Substitutions in a nanobody against a cupin domain-containing protein

The target is a cupin domain-containing protein from an Actinomycetes bacterium: MTSYRLVDAADFEGRRKPVARELGARAVKLNQFDSQPGQGGHEHDERESGQEEVYVALRGSGVLRVDGEEVPLEPGRYVLVEPEATRQVVAGPEGLSYAVVGAVVESGS

The starting nanobody, numbered sequentially along its chain, is: QVQLVESGGGLVQPGRSLRLSCAASGYTVRKRAQAWYRQAPGKQRELVASIFIRDITLYADSVKGRFTISRDNGKNTVYLQMNSLKPEDTAVYYCNVFRSDYWGQGTQVTVSS

The predicted pose of the binder on its target:
């Protein structure tokens, strides 16, 4: 028996890699996305889930759009997005590999 | 009726420069992300440069430091400044409203001694 579980990004197919779900994480959401040059993610918000999300670039570069603002995504930059904000990630010419880490914002904590 | 018309291509020697222009009509270049793609013979079209609404610019590694994407909102025109041209830059260059079906007709760039 072990106190940890692991997966590798290579164990997943497709752009979206539901890492935390595959690990069986109970409290933390984590997805990795491997986007090709010019590929955009889904435009959405997290109002219904109530999750705040941190966007983390792993390789390449792109742009995170948040409520009509644009933020460059590149390794070493971290962006917190509030649940209510409409967001979309668009990969640049080198593609973009990024992770999104989420957790529910507890009210009245 | 979005229209994109590229110009400025031609035959040049290695090490020289060219500036491509993309005259846009039917939309405002300030309000849309813009891109340049290229397609060499026998190769798939590749994204070379993009400019986002807030003027964030991103480049393919093969052209970084040599190519510059820009726009002139007063002329509703997008540019690609290509410096230190190499034979491997030989391609048809296409202007595109980024992540859309709106493309120009292309302009040929040939870099050859």
């Amino acid at each position: 028996m072990t106190s940890y579980r692991l997966v590798d990004a290579a164990d997943f197919e497709g752009r979206r890699k539901p890492v935390a779900r595959e690990l069986g994480a109970r409290a933390v959401k984590l997805n990795q996305f491997d986007s090709q040059p010019g590929q955009g993610g889904h435009e959405h918000d997290e109002r219904e889930s109530g999750q705040e999300e941190v966007y983390v670039a792993l390789r390449g570069s792109g742009v995170l759009r948040v409520d009509g603002e644009e933020v460059p995504l590149e390794p070493g930059r971290y962006v917190l997005v509030e649940p209510e904000a409409t967001r979309q990630v668009v990969a640049g010419p080198e593609g973009l590999s990024y992770a999104v880490v989420g957790a529910v914002v507890e009210s009245g904590s | 009726q979005v229209q994109l018309v590229e110009s400025g291509g031609g035959l040049v020697q290695p090490g020289r420069s060219l500036r491509l222009s993309c005259a846009a009509s039917g939309y405002t270049v300030r309000k849309r992300a813009q891109a340049w793609y290229r397609q060499a013979p026998g190769k798939q079209r590749e994204l070379v440069a993009s400019i986002f609404i807030r003027d964030i610019t991103l480049y393919a590694d093969s052209v970084k430091g040599r190519f510059t994407i820009s726009r002139d909102n007063g002329k509703n025109t997008v540019y690609l400044q290509m410096n230190s041209l190499k034979p491997e830059d030989t391609a048809v260059y296409y202007c595109n409203v980024f992540r859309s079906d709106y493309w120009g007709q292309g302009t040929q760039v040939t870099v050859s001694s």

All structures here are computed, and every effect on binding is a prediction drawn from them rather than a measurement.

Trial 1. The nanobody substitution p.Thr28Ser gives a better predicted binder than the starting design. This CDR1 position loses a methyl group and keeps its hydroxyl. Neither threonine nor serine makes steady contact with the target, so the contacts do not explain the gain. The variant becomes the current lead.

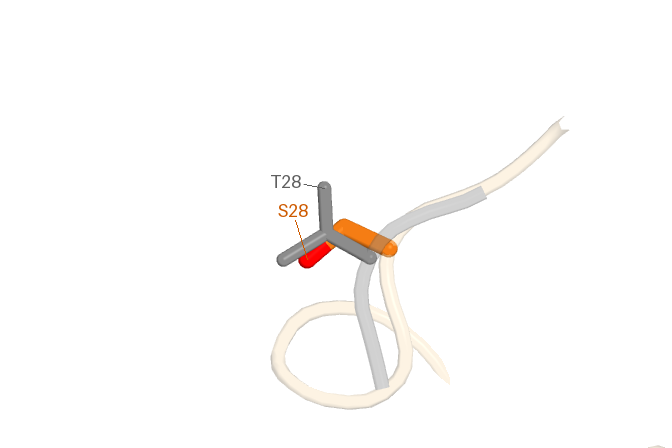
Close-up of p.Thr28Ser, with the old side chain gray and the new one orange; target residues, blue in the close-ups, are too distant to be drawn here. Dashes in these pictures mark polar contacts in a single prediction; the text follows the consensus of the predictions, so the two can differ.

Trial 2. With p.Ser50Asn + p.Phe52His, the nanobody is a far poorer predicted binder and has no reliable docked position. In the current lead's CDR2, Ser50 only grazes target Pro93, while Phe52 rests on target Val63 and Val90. Those strand residues form a hydrophobic patch that probably suits phenylalanine better than polar histidine, although Asn50 may also contribute. Both substitutions are dropped.

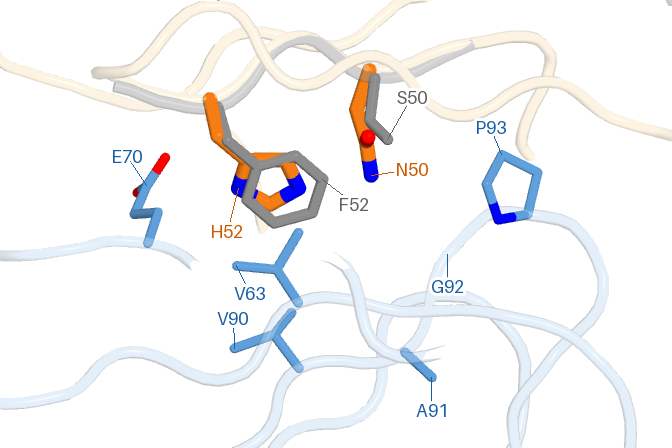
p.Ser50Asn + p.Phe52His beside target Val63, Glu70, Val90 and Pro93.

Trial 3. The CDR3 pair p.Phe98Leu + p.Arg99Gln makes a better predicted binder. Nanobody Phe98 packs against target Gly38 and Val90, which the smaller leucine only brushes. Gln99 keeps the arginine's packing on target Gly40 and Val90, but gives up its positive charge and its contacts with Gly38, including a hydrogen bond to that residue's backbone. These losses offer no clear reason for the improvement, and neither substitution can be credited alone. Both join the current lead.

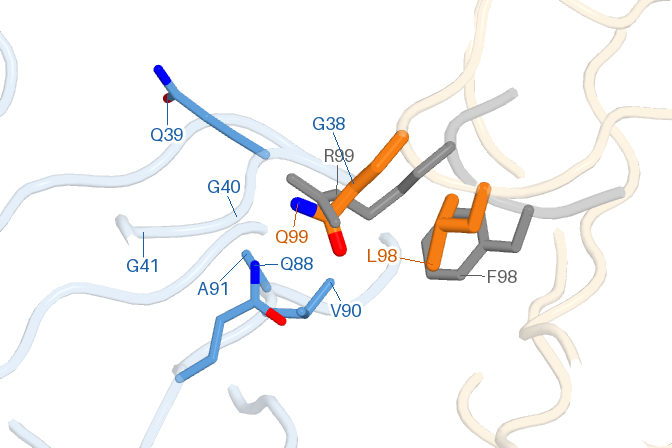
p.Phe98Leu + p.Arg99Gln with target Gly38, Gln39, Gly40 and Val90.

Trial 4. Combining p.Arg54Glu + p.Leu98Phe yields a much poorer predicted binder, which cannot be placed on the target with confidence. In the current lead, CDR2 Arg54 donates a hydrogen bond to the backbone of target Gly68, packs on target Glu70 and bonds to it through its own backbone. Glutamate here would bring a negative charge beside target Glu69 and Glu70. Since the starting nanobody accommodates Phe98, repulsion is the likelier explanation, though it is not tested separately. The current lead stands.

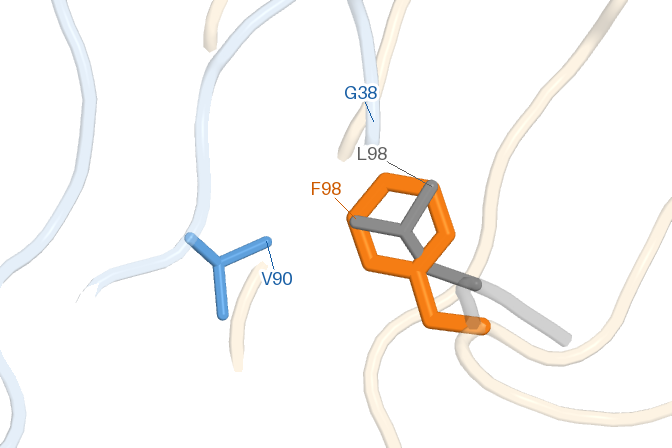
p.Leu98Phe near target Gly38 and Val90.

Trial 5. The variant p.Phe52Ser + p.Arg54Tyr is a far poorer predicted binder, with no dependable model of the complex. Serine is too small and polar to replace the nanobody's Phe52 ring over target Val63 and Val90, while tyrosine puts a rigid ring where flexible Arg54 lies against target Glu70. Either could be responsible, and neither is kept.

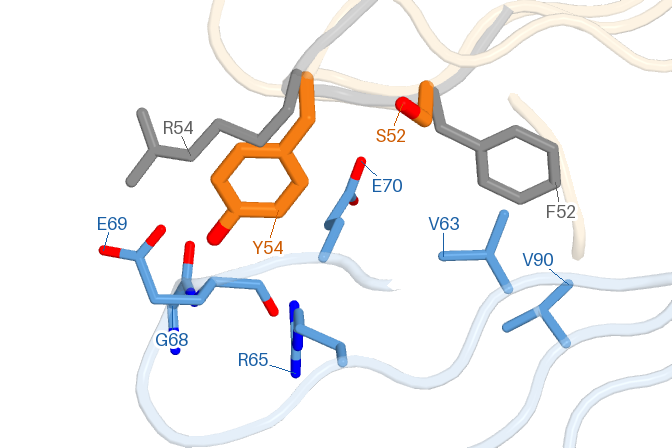
p.Phe52Ser + p.Arg54Tyr among target Val63, Gly68, Glu70 and Val90.

Trial 6. After p.Gln34Asn + p.Arg54Ser, the nanobody is about as good a predicted binder as the current lead. CDR1 position 34 has no steady target contact in either form. Ser54 loses the arginine's bond to target Gly68, but retains the backbone bond and packing with target Glu70 and adds a hydrogen bond from its hydroxyl. One bond may simply offset the other, suggesting that position 54 does not need a positive charge. The current lead is unchanged.

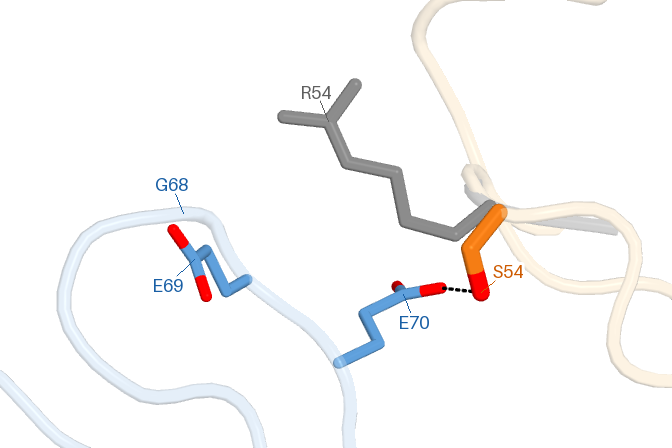
p.Arg54Ser next to target Gly68, Glu69 and Glu70.

Trial 7. On its own, p.Lys31Arg leaves an essentially equivalent predicted binder. The substitution preserves a positive charge in CDR1, and neither side chain engages the target steadily, so there is little for it to alter. Lys31 stays.

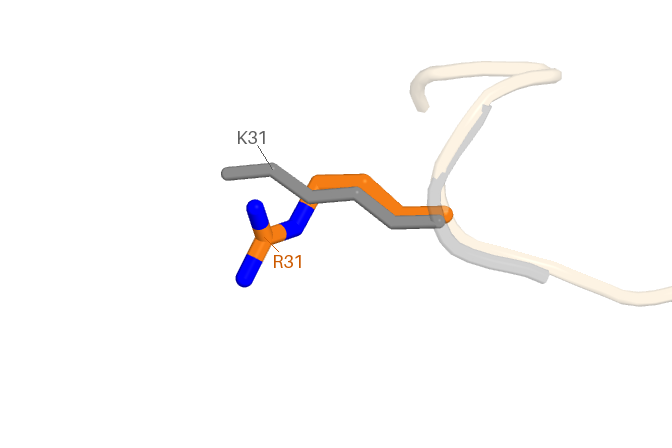
p.Lys31Arg, with no target residue near enough to be drawn.

Trial 8. Pairing p.Ala33Asp + p.Arg54Ser produces a better predicted binder. In CDR1, Ala33 has no steady contact, whereas Asp33 forms a salt bridge with target Arg65, despite lying close to the like-charged target Glu70. Nanobody Ser54 again trades the bond to target Gly68 for one to Glu70, and nanobody Gln99 gains a hydrogen bond to the backbone of target Gly40. Because Ser54 appears in the neutral pair of trial 6, the salt bridge is a plausible source of the gain, but Asp33 is not tested alone. This variant becomes the current lead.

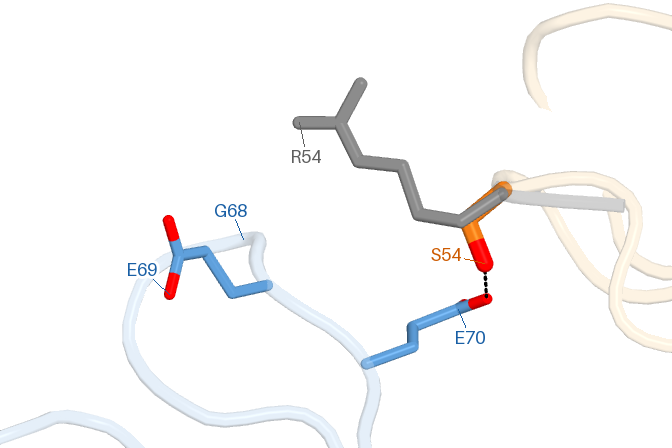
p.Arg54Ser alongside target Gly68, Glu69 and Glu70.

Trial 9. The pair p.Phe52Arg + p.Leu98Val results in a much poorer predicted binder whose docking is uncertain. Arginine at nanobody position 52 would put a charge over target Val63 and Val90 and near target Arg65, probably an unfavorable setting. In CDR3, the shorter valine might not reach target Gly38 as Leu98 does. The two effects cannot be separated, and the pair is discarded.

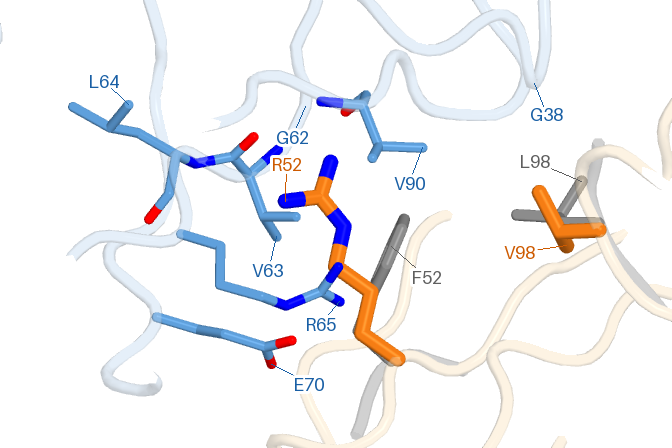
p.Phe52Arg + p.Leu98Val with target Gly38, Val63, Arg65 and Val90.

Trial 10. Introducing p.Leu58Thr + p.Tyr59Glu makes the nanobody a far poorer predicted binder, without a trustworthy binding position. CDR2 Leu58 lies across target Ser61, Gly62, Gly92 and Pro93, while its neighbor Tyr59 lightly touches target Pro93 and Glu94. Glycines leave the backbone exposed, and leucine probably covers this surface better than short, polar threonine. Nanobody Glu59 could also be repelled by target Glu94. Neither substitution is carried forward.

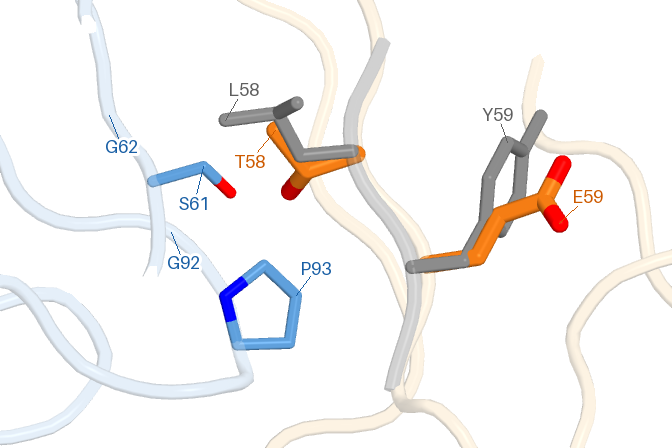
p.Leu58Thr + p.Tyr59Glu facing target Ser61, Gly62, Gly92 and Pro93.

Trial 11. With p.Ile56Met + p.Gln99Tyr, the result is a much poorer predicted binder. CDR2 Ile56 packs on target Val63, Glu70 and Pro72, and methionine keeps only Val63 and Pro72. In CDR3, Tyr99 rests on target Gly40 but loses the glutamine's hydrogen bond to that backbone and its packing on Val90. Nanobody Leu58 also loses contact with target Gly92. The cost may be spread over these several losses, and the current lead is retained.

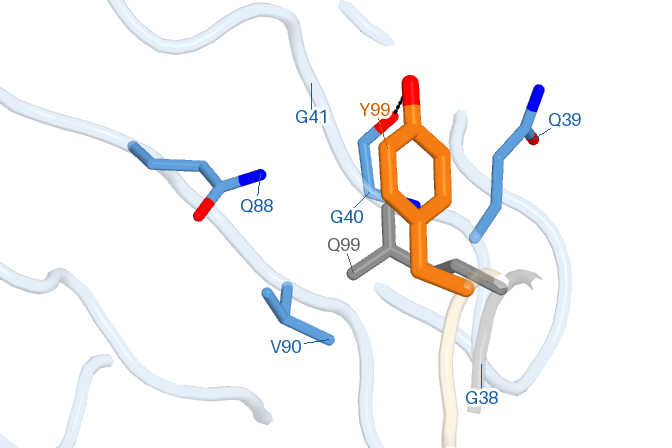
p.Gln99Tyr near target Gly38, Gln39, Gly40 and Val90.

Trial 12. The combination p.Asp33Trp + p.Gln99Phe is a poorer predicted binder. Nanobody Trp33 packs on target Arg65, Gln88 and Val90 and hydrogen-bonds to Glu70, but the salt bridge is gone. Nanobody Phe99 lies against target Gln39, Gly40 and Val90, with no side-chain donor for the Gly40 backbone, and nanobody Leu98 loses its packing on target Gly38. The added aromatic packing apparently fails to repay these losses, so both substitutions are rejected.

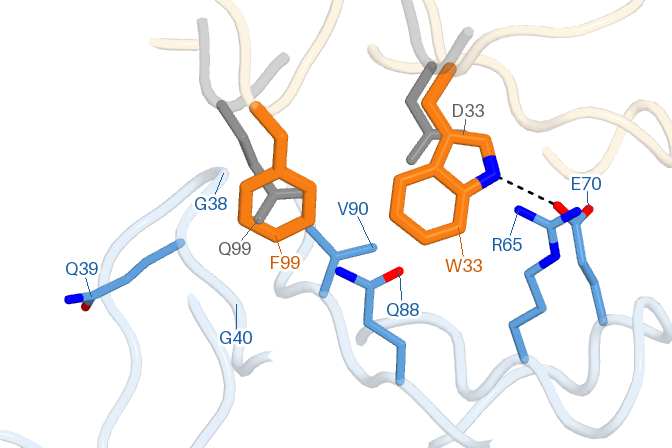
p.Asp33Trp + p.Gln99Phe with target Gly40, Arg65, Glu70, Gln88 and Val90.

Trial 13. Making p.Arg30Ser + p.Asp55Gly gives a better predicted binder. Neither CDR1 position 30 nor CDR2 position 55 contacts the target steadily, before or after, and nanobody Gln99 even loses its packing on target Val90. The contacts therefore leave the gain unexplained. Glycine might ease the CDR2 turn, or removing a negative charge might help near the target's glutamates, but both ideas are conjecture. The pair enters the current lead.

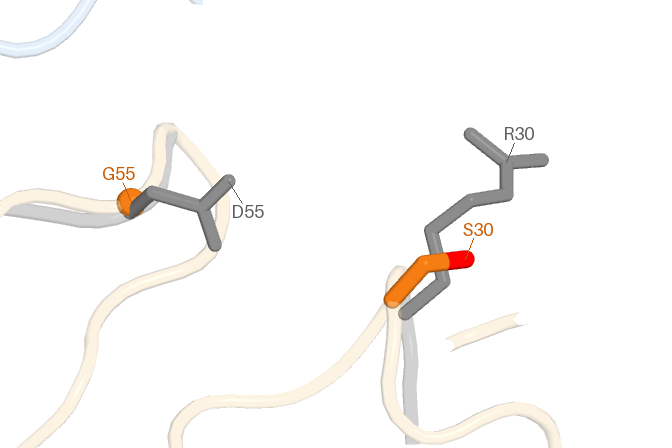
p.Arg30Ser + p.Asp55Gly, with no target residue within drawing distance.

Trial 14. The substitutions p.Leu58Asn + p.Tyr59Val leave a far poorer predicted binder, and no convincing complex emerges. Asparagine is close to leucine in size but polar, so it may be a poor cover for target Ser61, Gly62 and Gly92. Valine removes the nanobody's Tyr59 ring from beside target Pro93 and Glu94. No charge is added, so repulsion alone cannot explain both this trial and trial 10. Leu58 and Tyr59 remain, their separate roles unresolved.

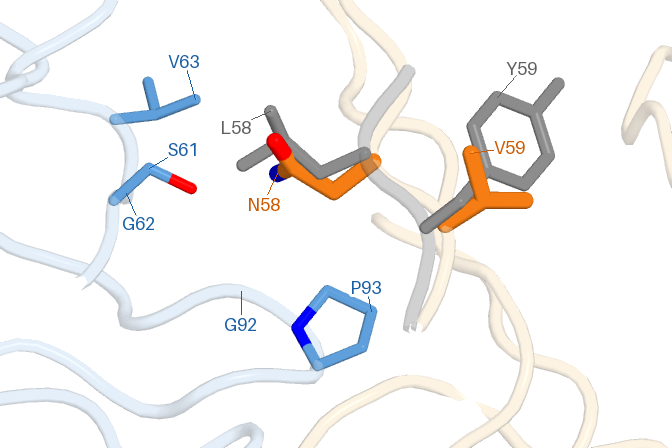
p.Leu58Asn + p.Tyr59Val beside target Ser61, Gly62, Gly92 and Pro93.

Trial 15. Changing CDR2 by p.Ile53Asn + p.Ser54Asn gives a much poorer predicted binder. Nanobody Asn53 packs on target Glu70 but lacks the backbone hydrogen bond that Ile53 makes to it. Asn54 keeps its own backbone bond and packing, while its side chain bonds to the backbone of target Glu70 in place of the serine's bond to the carboxylate. Elsewhere, nanobody Gln99 regains target Val90 and nanobody Leu58 loses target Gly92. A shift in how CDR2 sits could account for the decline, and the pair is dropped.

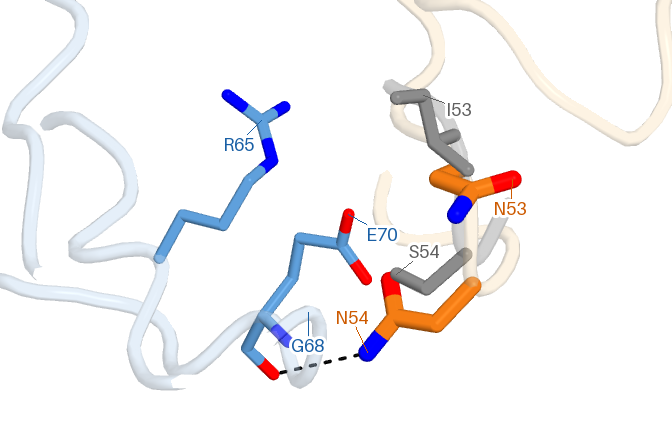
p.Ile53Asn + p.Ser54Asn near target Arg65, Gly68 and Glu70.

Trial 16. With p.Ser50Tyr + p.Phe52Trp, the nanobody becomes a far poorer predicted binder whose placement is unreliable. Tryptophan preserves aromatic character over target Val63 and Val90 but is larger than phenylalanine, and tyrosine adds a ring where serine just reaches target Pro93. Crowding is a reasonable inference, from either residue or both. The current lead keeps Ser50 and Phe52.

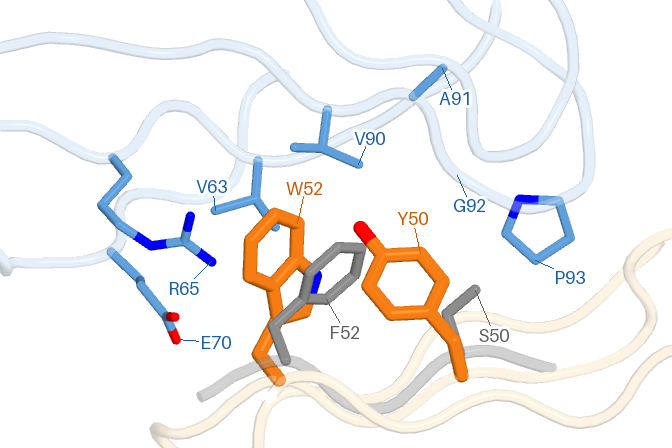
p.Ser50Tyr + p.Phe52Trp with target Val63, Val90, Gly92 and Pro93.

Trial 17. The pair p.Ile56Tyr + p.Gln99Trp is a poorer predicted binder. Like methionine earlier, nanobody Tyr56 keeps target Val63 and Pro72 but loses Glu70. Nanobody Trp99 packs on target Gly38 and Gln39 and forfeits the hydrogen bond to Gly40. Both losses echo trial 11 and may contribute here, so neither substitution is adopted.

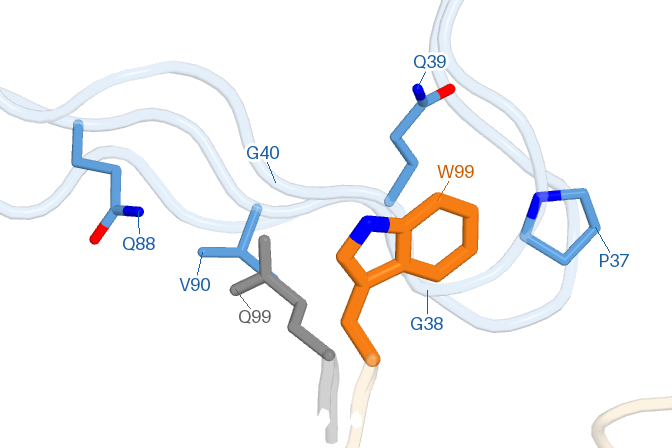
p.Gln99Trp against target Gly38, Gln39 and Gly40.

The best design overall is the current lead from trial 13, a far better predicted binder than the start, with a confidently modelled interface. It carries p.Thr28Ser + p.Arg30Ser + p.Ala33Asp + p.Arg54Ser + p.Asp55Gly + p.Phe98Leu + p.Arg99Gln.

Its sequence is: QVQLVESGGGLVQPGRSLRLSCAASGYSVSKRDQAWYRQAPGKQRELVASIFISGITLYADSVKGRFTISRDNGKNTVYLQMNSLKPEDTAVYYCNVLQSDYWGQGTQVTVSS

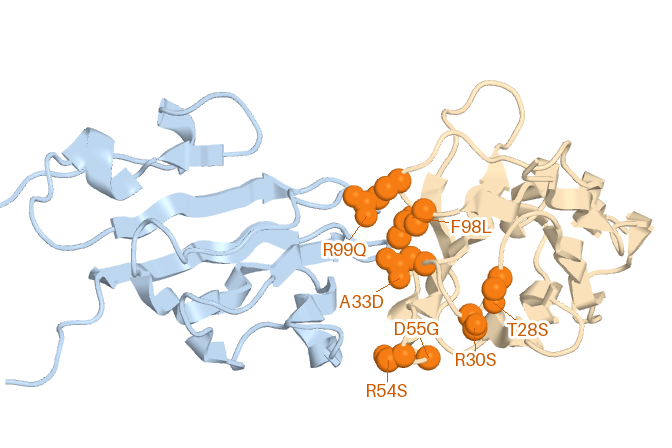
The whole final complex, with the target pale blue, the nanobody pale orange and side chains that differ from the start as orange spheres.

The predictions favor a binder built around a closely fitting, largely hydrophobic CDR2. Nanobody Phe52 covers target Val63 and Val90, Ile56 meets target Val63, Glu70 and Pro72, and Leu58 lies over target Ser61, Gly62 and Gly92. Every variant replacing one of these is a poorer predicted binder, though each also carries a second substitution. Framework Leu47, on target Pro37 and Pro93, and Asp61, against target Glu94 despite their like charges, also contribute contacts but are never varied.

Around this core, the models favor well-placed polar groups. The backbones of nanobody positions 53 and 54 bond to target Glu70, with serine or arginine both acceptable at 54. Aspartate at 33 pairs with target Arg65. In CDR3, glutamine at 99 bonds to the target's Gly40 backbone, beside leucine at 98 on target Gly38.

With the caution that paired substitutions blur the cause, the predictions argue against polar or oversized residues at nanobody position 52, a negative charge at 54, polar replacements for Leu58 together with loss of Tyr59, and aromatic rings at 99. Extra packing is not enough if it displaces a salt bridge or hydrogen bond.